This page follows a nanobody as swaps are made to it, one variant at a time, against the antitoxin HigA from Bacteroidales. Antitoxins of this kind partner a toxin protein in bacteria. Everything here is computed, not measured: a structure prediction model supplies the poses, and its interface score, not a laboratory assay, settles each outcome. Numbering runs sequentially along each chain. Each variant is compared with the template, meaning the best design so far.

Target sequence: MNTQTRHFFDPAKLPAVYHPGETLYEKLQEMGMEVKEFATKISIPEEVIVSVIKGQGSITPKMAETFEMITKIPAYMWLRHQKSYDDFIARKKTSL
Starting nanobody, the first template: EVQLVESGGGLVQAGGSLRLSCVASGINYGLFYMAWYRQPPGNERDWVATIRFRRTEYADSVKGRFTVSRDNAKNTLYLQMNSLEPEDTATYYCWDHFNEIWGQGTLVTVSS

Structure prediction before any mutation:
């Protein structure tokens, strides 16, 4: 489903799409929560969270649900951001 | 349901300033991945600025003259436009990257 308004731009002209791990890290900083503390609270190994923050690991649906519990950013937003990043990377590889 | 409503556009002389607002409804987690775009009359929409939490980025053509900011208590995104030039004439749209929605736009006309 598209938005209420039609898209008026070429997706290839959008600004760079950052990995959602950057958003996670920035949100944790805003909350004053360290990565180790976060990982413990959601029962996910710290190394997995660090890989997401570094842009190496992907956010899965289960992870997105746990991220929502702590950050209050809805799980579907995390997944949409991950998909936007994946699409951006795929488009970049095709263009190079 | 998320909706974006822009306001603050109008007619202004070159060299002048305007402040645009984009009020978001249906969001309770803050505005943290938002952008401003503009569409000059008869042309395609161009990127203007992006804000992510405390990080901002600007198109070269507006860098130093435009400032994007937000007030999460009011769920409002702002674009402060200074030293306006006739080439800045356009309909300005806010864009929510997460929800992938546009506002309806606000017209800025800069006269020489």
């Amino acid at each position: 489903m598209n938005t209420q308004t039609r898209h008026f731009f070429d997706p290839a002209k959008l600004p760079a799409v950052y990995h959602p791990g950057e958003t996670l890290y920035e949100k944790l900083q805003e909350m004053g929560m360290e990565v180790k503390e976060f990982a413990t609270k959601i029962s996910i190994p710290e190394e997995v969270i660090v890989s997401v923050i570094k842009g190496q690991g992907s956010i899965t649906p289960k992870m997105a649900e746990t991220f929502e519990m702590i950050t209050k950013i809805p799980a579907y937003m995390w997944l949409r951001h991950q998909k936007s990043y994946d699409d951006f990377i795929a488009r970049k590889k095709t263009s190079l | 349901e998320v909706q974006l409503v822009e306001s603050g556009g109008g007619l202004v002389q070159a060299g002048g300033s305007l402040r645009l607002s984009c009020v978001a409804s249906g969001i309770n987690y803050g505005l943290f991945y938002m952008a401003w775009y503009r569409q000059p009359p008869g042309n395609e929409r161009d990127w203007v600025a992006t804000i992510r939490f405390r990080r901002t980025e600007y198109a070269d053509s507006v860098k130093g003259r435009f400032t994007v900011s937000r007030d999460n208590a009011k769920n409002t995104l702002y674009l402060q436009m200074n030293s306006l030039e006739p080439e800045d004439t356009a309909t300005y749209y806010c864009w929510d990257h997460f929800n992938e929605i546009w506002g309806q736009g606000t017209l800025v006309t800069v006269s020489s």

Variant 1: R52I

Problem: How much does a charged side chain matter beside a tyrosine and two acids? Arg52, in the binder's CDR2, packs on the target's Tyr18 and forms salt bridges with its Glu22 and Glu26. What happens with R52I, which keeps some bulk but drops the charge?

Solution: Predicted binding is essentially unchanged, and the template stays as it was. Ile52 still packs on the target's Tyr18 but loses both salt bridges. Greasy contact with the tyrosine may make up for the lost charge pairing.

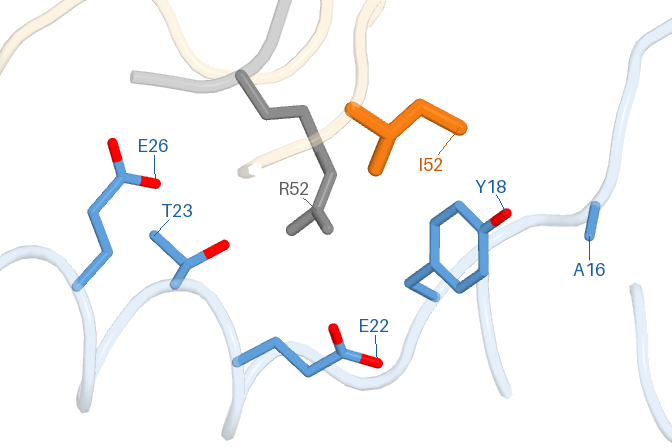
Close-up of R52I, with the old side chain gray, the new one orange, and the target's Ala16, Tyr18, Glu22, Thr23 and Glu26 blue. Only one of the repeated predictions is pictured each time, with dashes for its possible hydrogen bonds; the description keeps to bonds found in a majority of the models.

Variant 2: R52I, F98M, N99R

Problem: Can the CDR3 tip sit better on a surface that mixes greasy and basic groups? In the template, Phe98 packs on the target's Met77 and His81, Asn99 packs on Met77, and the backbone of each hydrogen-bonds to Arg80. F98M and N99R are made together with R52I.

Solution: The variant is superior by the score and becomes the template. Met98 packs on the target's Met77 and Arg80, while Arg99 finds no steady partner. Ile52 holds Tyr18. A flexible methionine may suit this patch, but the pose shifts and the three swaps cannot be separated.

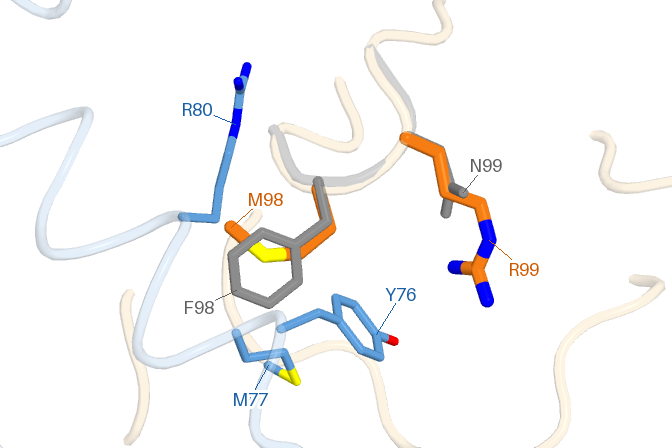
Close-up of F98M and N99R, with the old binder laid onto the new pose, beside the target's Tyr76, Met77 and Arg80.

Variant 3: R54D

Problem: What charge does an acidic helix accept? Arg54 in CDR2 forms a salt bridge with the target's Glu30. R54D reverses the sign.

Solution: The swap is predicted to impair binding severely, so the template stands. Asp54 has no reliably modelled position. The likely reason is simple: a negative side chain would be repelled by the glutamates that arginine attracts.

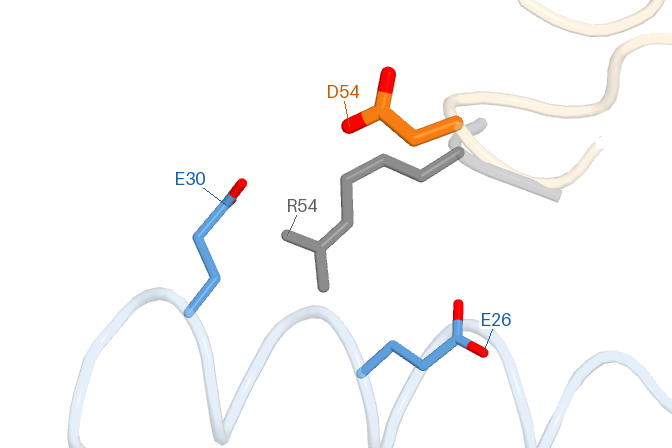
Close-up of R54D, with the variant laid onto the earlier design's pose, beside the target's Glu26 and Glu30.

Variant 4: R55Q

Problem: Is a neutral, polar chain enough where an arginine meets two acids? Arg55 in CDR2 packs on the target's Tyr18 and Glu26 and forms salt bridges with Glu22 and Glu26. R55Q keeps polarity without the charge.

Solution: Predicted binding is reduced, and the template is kept. Gln55 cannot form a salt bridge, which may contribute. Its position is not modelled reliably, however, so the contacts leave the cause open.

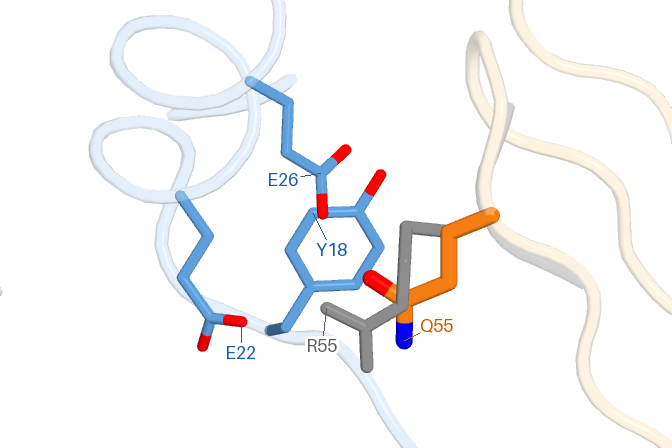
Close-up of R55Q, with the variant laid onto the earlier design's pose, beside the target's Tyr18, Glu22 and Glu26.

Variant 5: I52L

Problem: Does the shape of a greasy side chain matter against the target's Tyr18? Ile52 packs there and hydrogen-bonds to it through its backbone. I52L moves the branch point and keeps the size.

Solution: Predicted binding is unchanged, so the template remains. Leu52 still packs on the target's Tyr18, without the backbone hydrogen bond. The two side chains are similar in size and greasiness, which fits the even result, though the pose shifts.

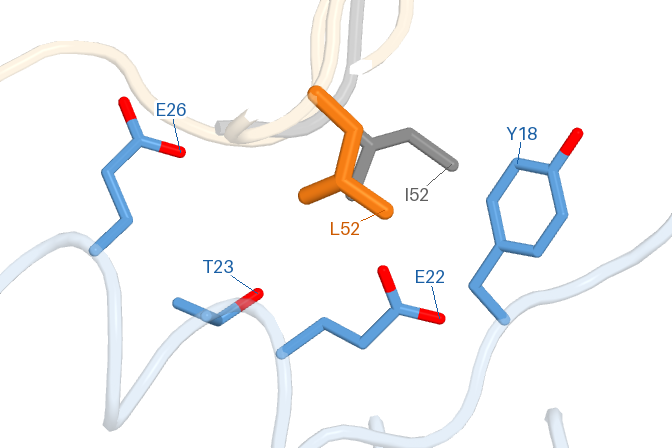
Close-up of I52L, with the old binder laid onto the new pose, beside the target's Tyr18, Glu22, Thr23 and Glu26.

Variant 6: R55H

Problem: Could a ring serve where a tyrosine lies close to acids? Arg55 still packs on the target's Tyr18 and Glu26, with salt bridges to Glu22 and Glu26. R55H brings a shorter, aromatic side chain.

Solution: R55H is predicted to improve binding and joins the template. His55 packs on the target's Tyr18 and hydrogen-bonds to Glu22, with no salt bridge. An aromatic, polar ring plausibly suits both neighbors. The pose also shifts, and Tyr33 gains a hydrogen bond to the target's His81.

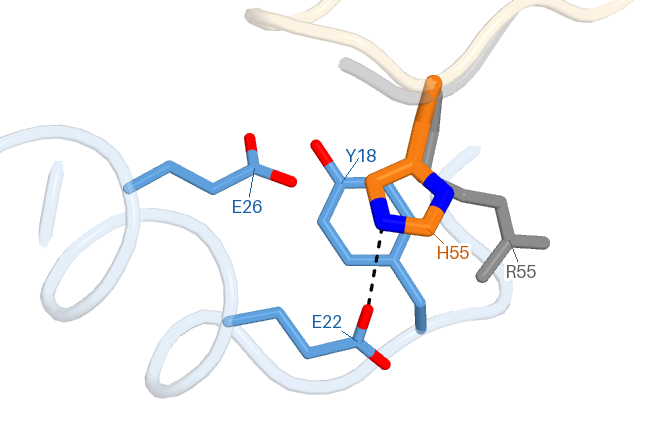
Close-up of R55H, with the old binder laid onto the new pose, beside the target's Tyr18, Glu22 and Glu26.

Variant 7: F32Y, E57M, E100P

Problem: Where does this surface want polarity, and where grease? Phe32 in CDR1 packs on the target's Lys27, Glu30 and Ile73. Glu57 in CDR2 packs on Val17, and Glu100 in CDR3 forms a salt bridge with Arg80. The swaps are F32Y, E57M and E100P.

Solution: The trio is superior by the score and becomes the template. Tyr32 hydrogen-bonds to the target's Lys27 and Glu30, Met57 packs on Pro15, Ala16 and Tyr18, and Pro100 only grazes Tyr76. Added polarity at 32 and grease at 57 may both help, but their shares are unknown.

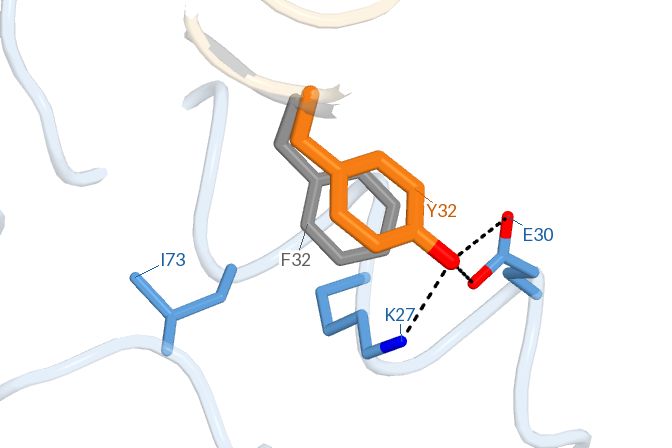
Close-up of F32Y beside the target's Lys27, Glu30 and Ile73.

Variant 8: H55S, R99S, P100I

Problem: Can a small hydroxyl replace a ring? His55 packs on the target's Tyr18 and hydrogen-bonds to Glu22, while Arg99 and Pro100 make only slight contact with Tyr76. The swaps are H55S, R99S and P100I.

Solution: The variant is far inferior by the score, and the template stays. None of the three new side chains has a dependable modelled position. Serine is too small to replace the ring's packing, a possible factor, but the swaps came together.

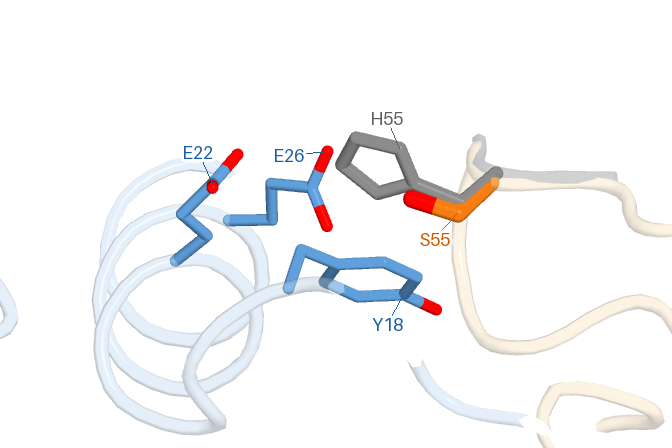
Close-up of H55S, with the variant laid onto the earlier design's pose, beside the target's Tyr18, Glu22 and Glu26.

Variant 9: M98F

Problem: Would an aromatic ring grip a greasy patch better than a flexible chain? Met98 in CDR3 packs on the target's Ile73 and Pro74, and its backbone hydrogen-bonds to Tyr76. M98F tests the ring alone.

Solution: Predicted binding is sharply reduced, so methionine stays in the template. Phe98 keeps all those contacts and adds the target's Met77. The listed contacts therefore do not explain the drop; a poorer fit for the rigid ring is only a guess.

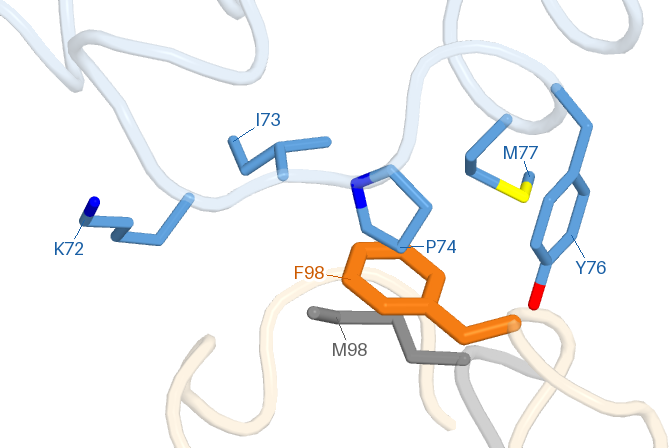
Close-up of M98F beside the target's Lys72, Ile73, Pro74, Tyr76 and Met77.

Variant 10: Y33F, R99N

Problem: What does one hydroxyl contribute? Tyr33 in CDR1 packs on the target's Leu14, Met77 and His81 and hydrogen-bonds to His81. Arg99 barely meets Tyr76. The swaps are Y33F and R99N.

Solution: The pair is predicted to impair binding badly, and the template holds. Phe33 packs only on the target's Met77, and Asn99 has no steady contact. Losing the contacts with His81 may matter, though the pose shifts and two swaps are involved.

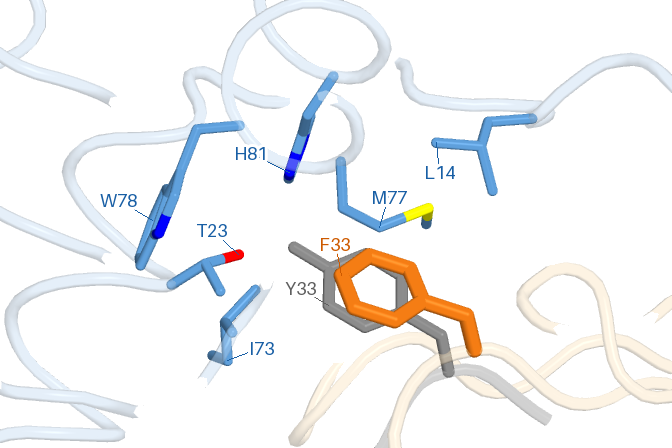
Close-up of Y33F beside the target's Leu14, Thr23, Ile73, Met77, Trp78 and His81.

Variant 11: I52P, R54L

Problem: Can CDR2 trade its chains for a compact ring and a neutral one? Ile52 packs on the target's Tyr18 and His81, and Arg54 packs on Glu26. The swaps are I52P and R54L.

Solution: By the score this variant is far inferior, leaving the template unchanged. Neither new side chain holds a steady contact, and Tyr32 loses its hydrogen bonds to the target's Lys27 and Glu30. Leucine cannot pair with acids as arginine can, one likely cost among several.

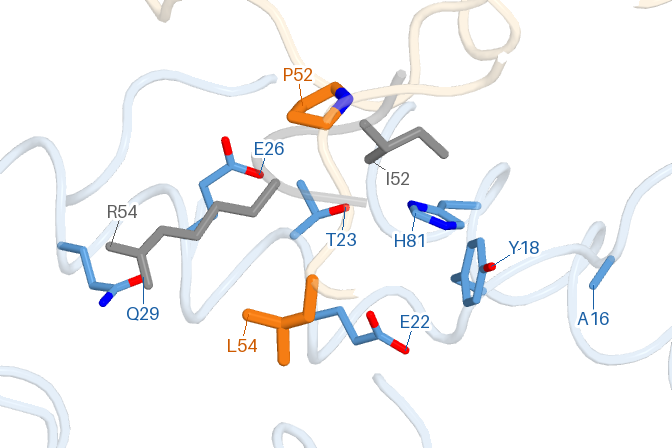
Close-up of I52P and R54L beside the target's Ala16, Tyr18, Glu22, Thr23, Glu26, Gln29 and His81.

Variant 12: N28D, F53W

Problem: Can a larger aromatic bridge greasy and acidic neighbors? Phe53 in CDR2 packs on the target's Thr23, Glu26, Lys27 and Ile73, while Asn28 in CDR1 touches nothing steadily. The swaps are N28D and F53W.

Solution: Predicted binding is improved, and both swaps enter the template. Trp53 packs on the target's Thr23, Glu26, Glu30 and Ile73 and hydrogen-bonds to Glu30; Asp28 hydrogen-bonds to Tyr76. Tryptophan offers both a broad ring and polarity, a plausible advantage, but neither swap is isolated.

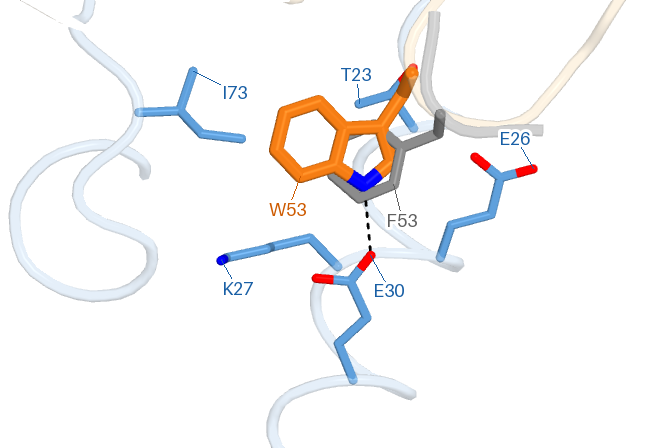
Close-up of F53W beside the target's Thr23, Glu26, Lys27, Glu30 and Ile73.

Variant 13: Y32H, W95M, M98F

Problem: How replaceable are the rings and the methionine around the target's Met77 and His81? Tyr32 packs on both, plus Thr23 and Ile73, and hydrogen-bonds to His81. Trp95 packs on Pro11. Met98 packs on Met77, Arg80 and His81, with a backbone hydrogen bond to Arg80. The swaps are Y32H, W95M and M98F.

Solution: The variant is far inferior by the score; the template survives. His32 keeps only the target's Met77, Phe98 only Arg80, and Met95 nothing steady. Lost aromatic surface at 32 and 95 may contribute, but the blame cannot be divided.

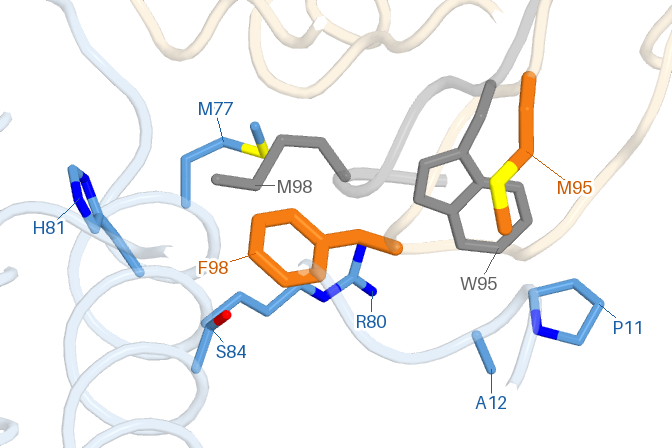
Close-up of W95M and M98F beside the target's Pro11, Ala12, Met77, Arg80, His81 and Ser84.

Variant 14: Y29N, G30H, W53R

Problem: Would another positive charge beat an aromatic near the acidic helix? Trp53 packs on the target's Thr23, Glu26, Glu30 and Ile73 and hydrogen-bonds to Glu30. Tyr29 packs on Lys72, Ile73, Pro74 and Met77; Gly30 barely meets Met77. The swaps are Y29N, G30H and W53R.

Solution: Predicted binding is reduced, and the template stays. Arg53 gains salt bridges with the target's Glu22 and Glu26, and His30 reaches Ile73, Met77 and His81, but Asn29 makes only faint contacts. New charge pairs evidently do not offset the other changes, perhaps including lost aromatic packing.

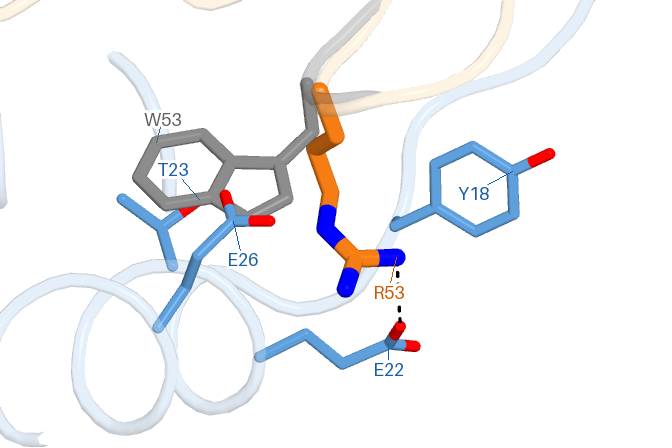
Close-up of W53R, with the old binder laid onto the new pose, beside the target's Tyr18, Glu22, Thr23 and Glu26.

Variant 15: D28P, Y32R, R54H

Problem: Can the positive charge move from CDR2 to CDR1? Arg54 packs on the target's Glu26 and Glu30, with a salt bridge to Glu30. Tyr32 packs on Thr23, Ile73, Met77 and His81 and hydrogen-bonds to His81; Asp28 packs on and hydrogen-bonds to Tyr76. The swaps are D28P, Y32R and R54H.

Solution: The set is predicted to impair binding greatly, so the template is retained. Arg32 only brushes the target's Glu30, His54 only brushes Glu26, and Pro28 touches nothing steadily. The shorter histidine may not replace arginine's reach, but three swaps share the loss.

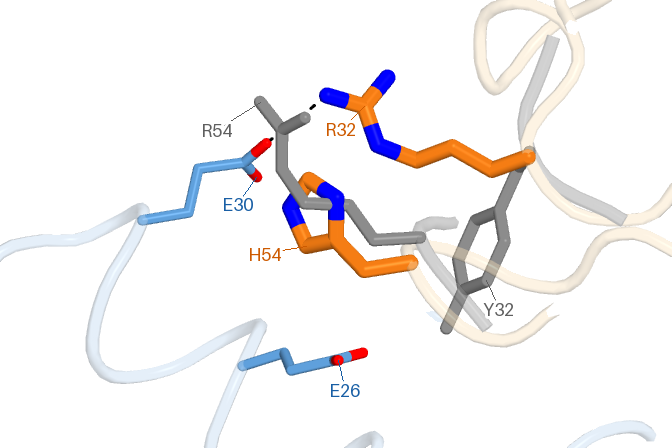
Close-up of Y32R and R54H, with the old binder laid onto the new pose, beside the target's Glu26 and Glu30.

Variant 16: Y33W

Problem: Is there room for a bigger ring at the center of CDR1? Tyr33 now packs only on the target's Ser84. Y33W enlarges the aromatic surface.

Solution: Y33W is superior by the score and becomes part of the template. Trp33 packs on the target's Val17, His81 and Ser84. Its larger surface probably accounts for the wider contact.

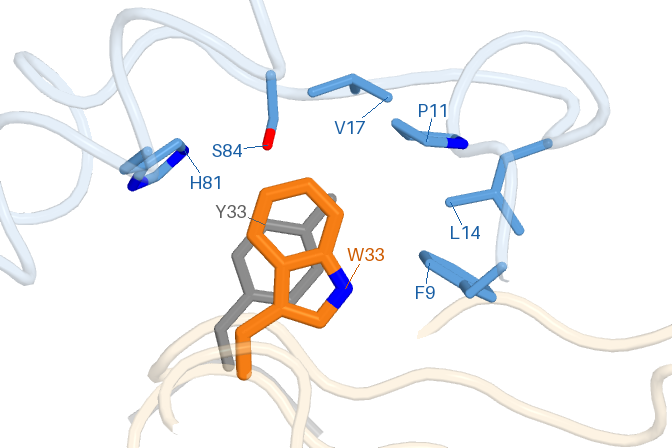
Close-up of Y33W beside the target's Phe9, Pro11, Leu14, Val17, His81 and Ser84.

Variant 17: Y29E, Y32T, W53M

Problem: Can smaller or nonaromatic chains do the work of three rings? Tyr29 packs on the target's Lys72, Ile73, Pro74 and Met77. Tyr32 packs on Thr23, Ile73, Met77 and His81, with a hydrogen bond to His81. Trp53 packs on Thr23, Glu26, Glu30 and Ile73, with a hydrogen bond to Glu30. The swaps are Y29E, Y32T and W53M.

Solution: The variant is inferior by the score, and the template stands. Glu29 keeps the target's Ile73 and Pro74, Met53 keeps Thr23 and Glu26, and Thr32 keeps nothing steady. Reduced aromatic surface is a likely shared cause.

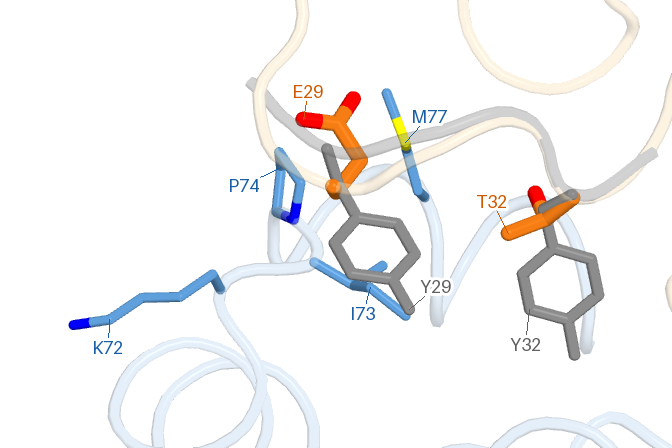
Close-up of Y29E and Y32T, with the old binder laid onto the new pose, beside the target's Lys72, Ile73, Pro74 and Met77.

What this target wants

The best design overall is the template after Y33W, predicted to be far superior to the starting nanobody.

Final sequence: EVQLVESGGGLVQAGGSLRLSCVASGIDYGLYWMAWYRQPPGNERDWVATIIWRHTMYADSVKGRFTVSRDNAKNTLYLQMNSLEPEDTATYYCWDHMRPIWGQGTLVTVSS

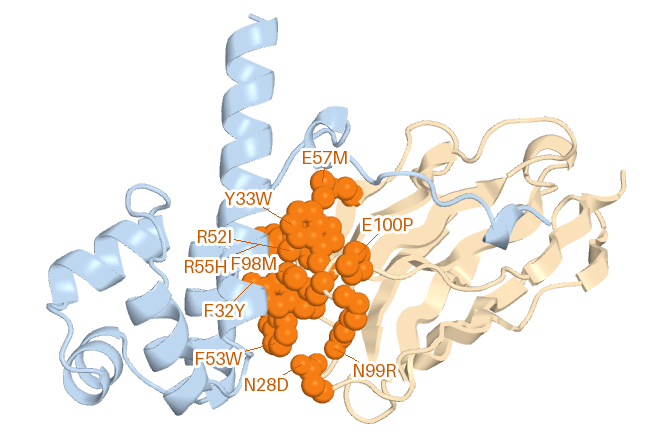
The whole final complex, with the target pale blue, the binder pale orange, and side chains that differ from the start shown as orange spheres.

The predictions favor aromatic side chains across CDR1 and at position 53. Trp33 has the clearest support, since Y33W was tried alone. Tyr29, Tyr32 and Trp53 pack around the target's Ile73, and every variant replacing them in the later template does worse, though always in company.

Beside the target's acidic helix, Arg54 is favored: reversing its charge alone is heavily penalized, and the leucine and histidine versions fail within groups. Position 55 favors histidine over arginine, and glutamine does worse than arginine. Position 52 tolerates arginine, isoleucine or leucine, while proline appears only in a failing pair.

Met98 is favored over phenylalanine, for reasons the contacts do not show. Met57 suits the target's Pro15, Ala16 and Tyr18, and Asp28 meets Tyr76, but neither swap was tested alone. The predictions advise against negative charge at 54, phenylalanine at 98, and trading the CDR1 rings for small or charged chains.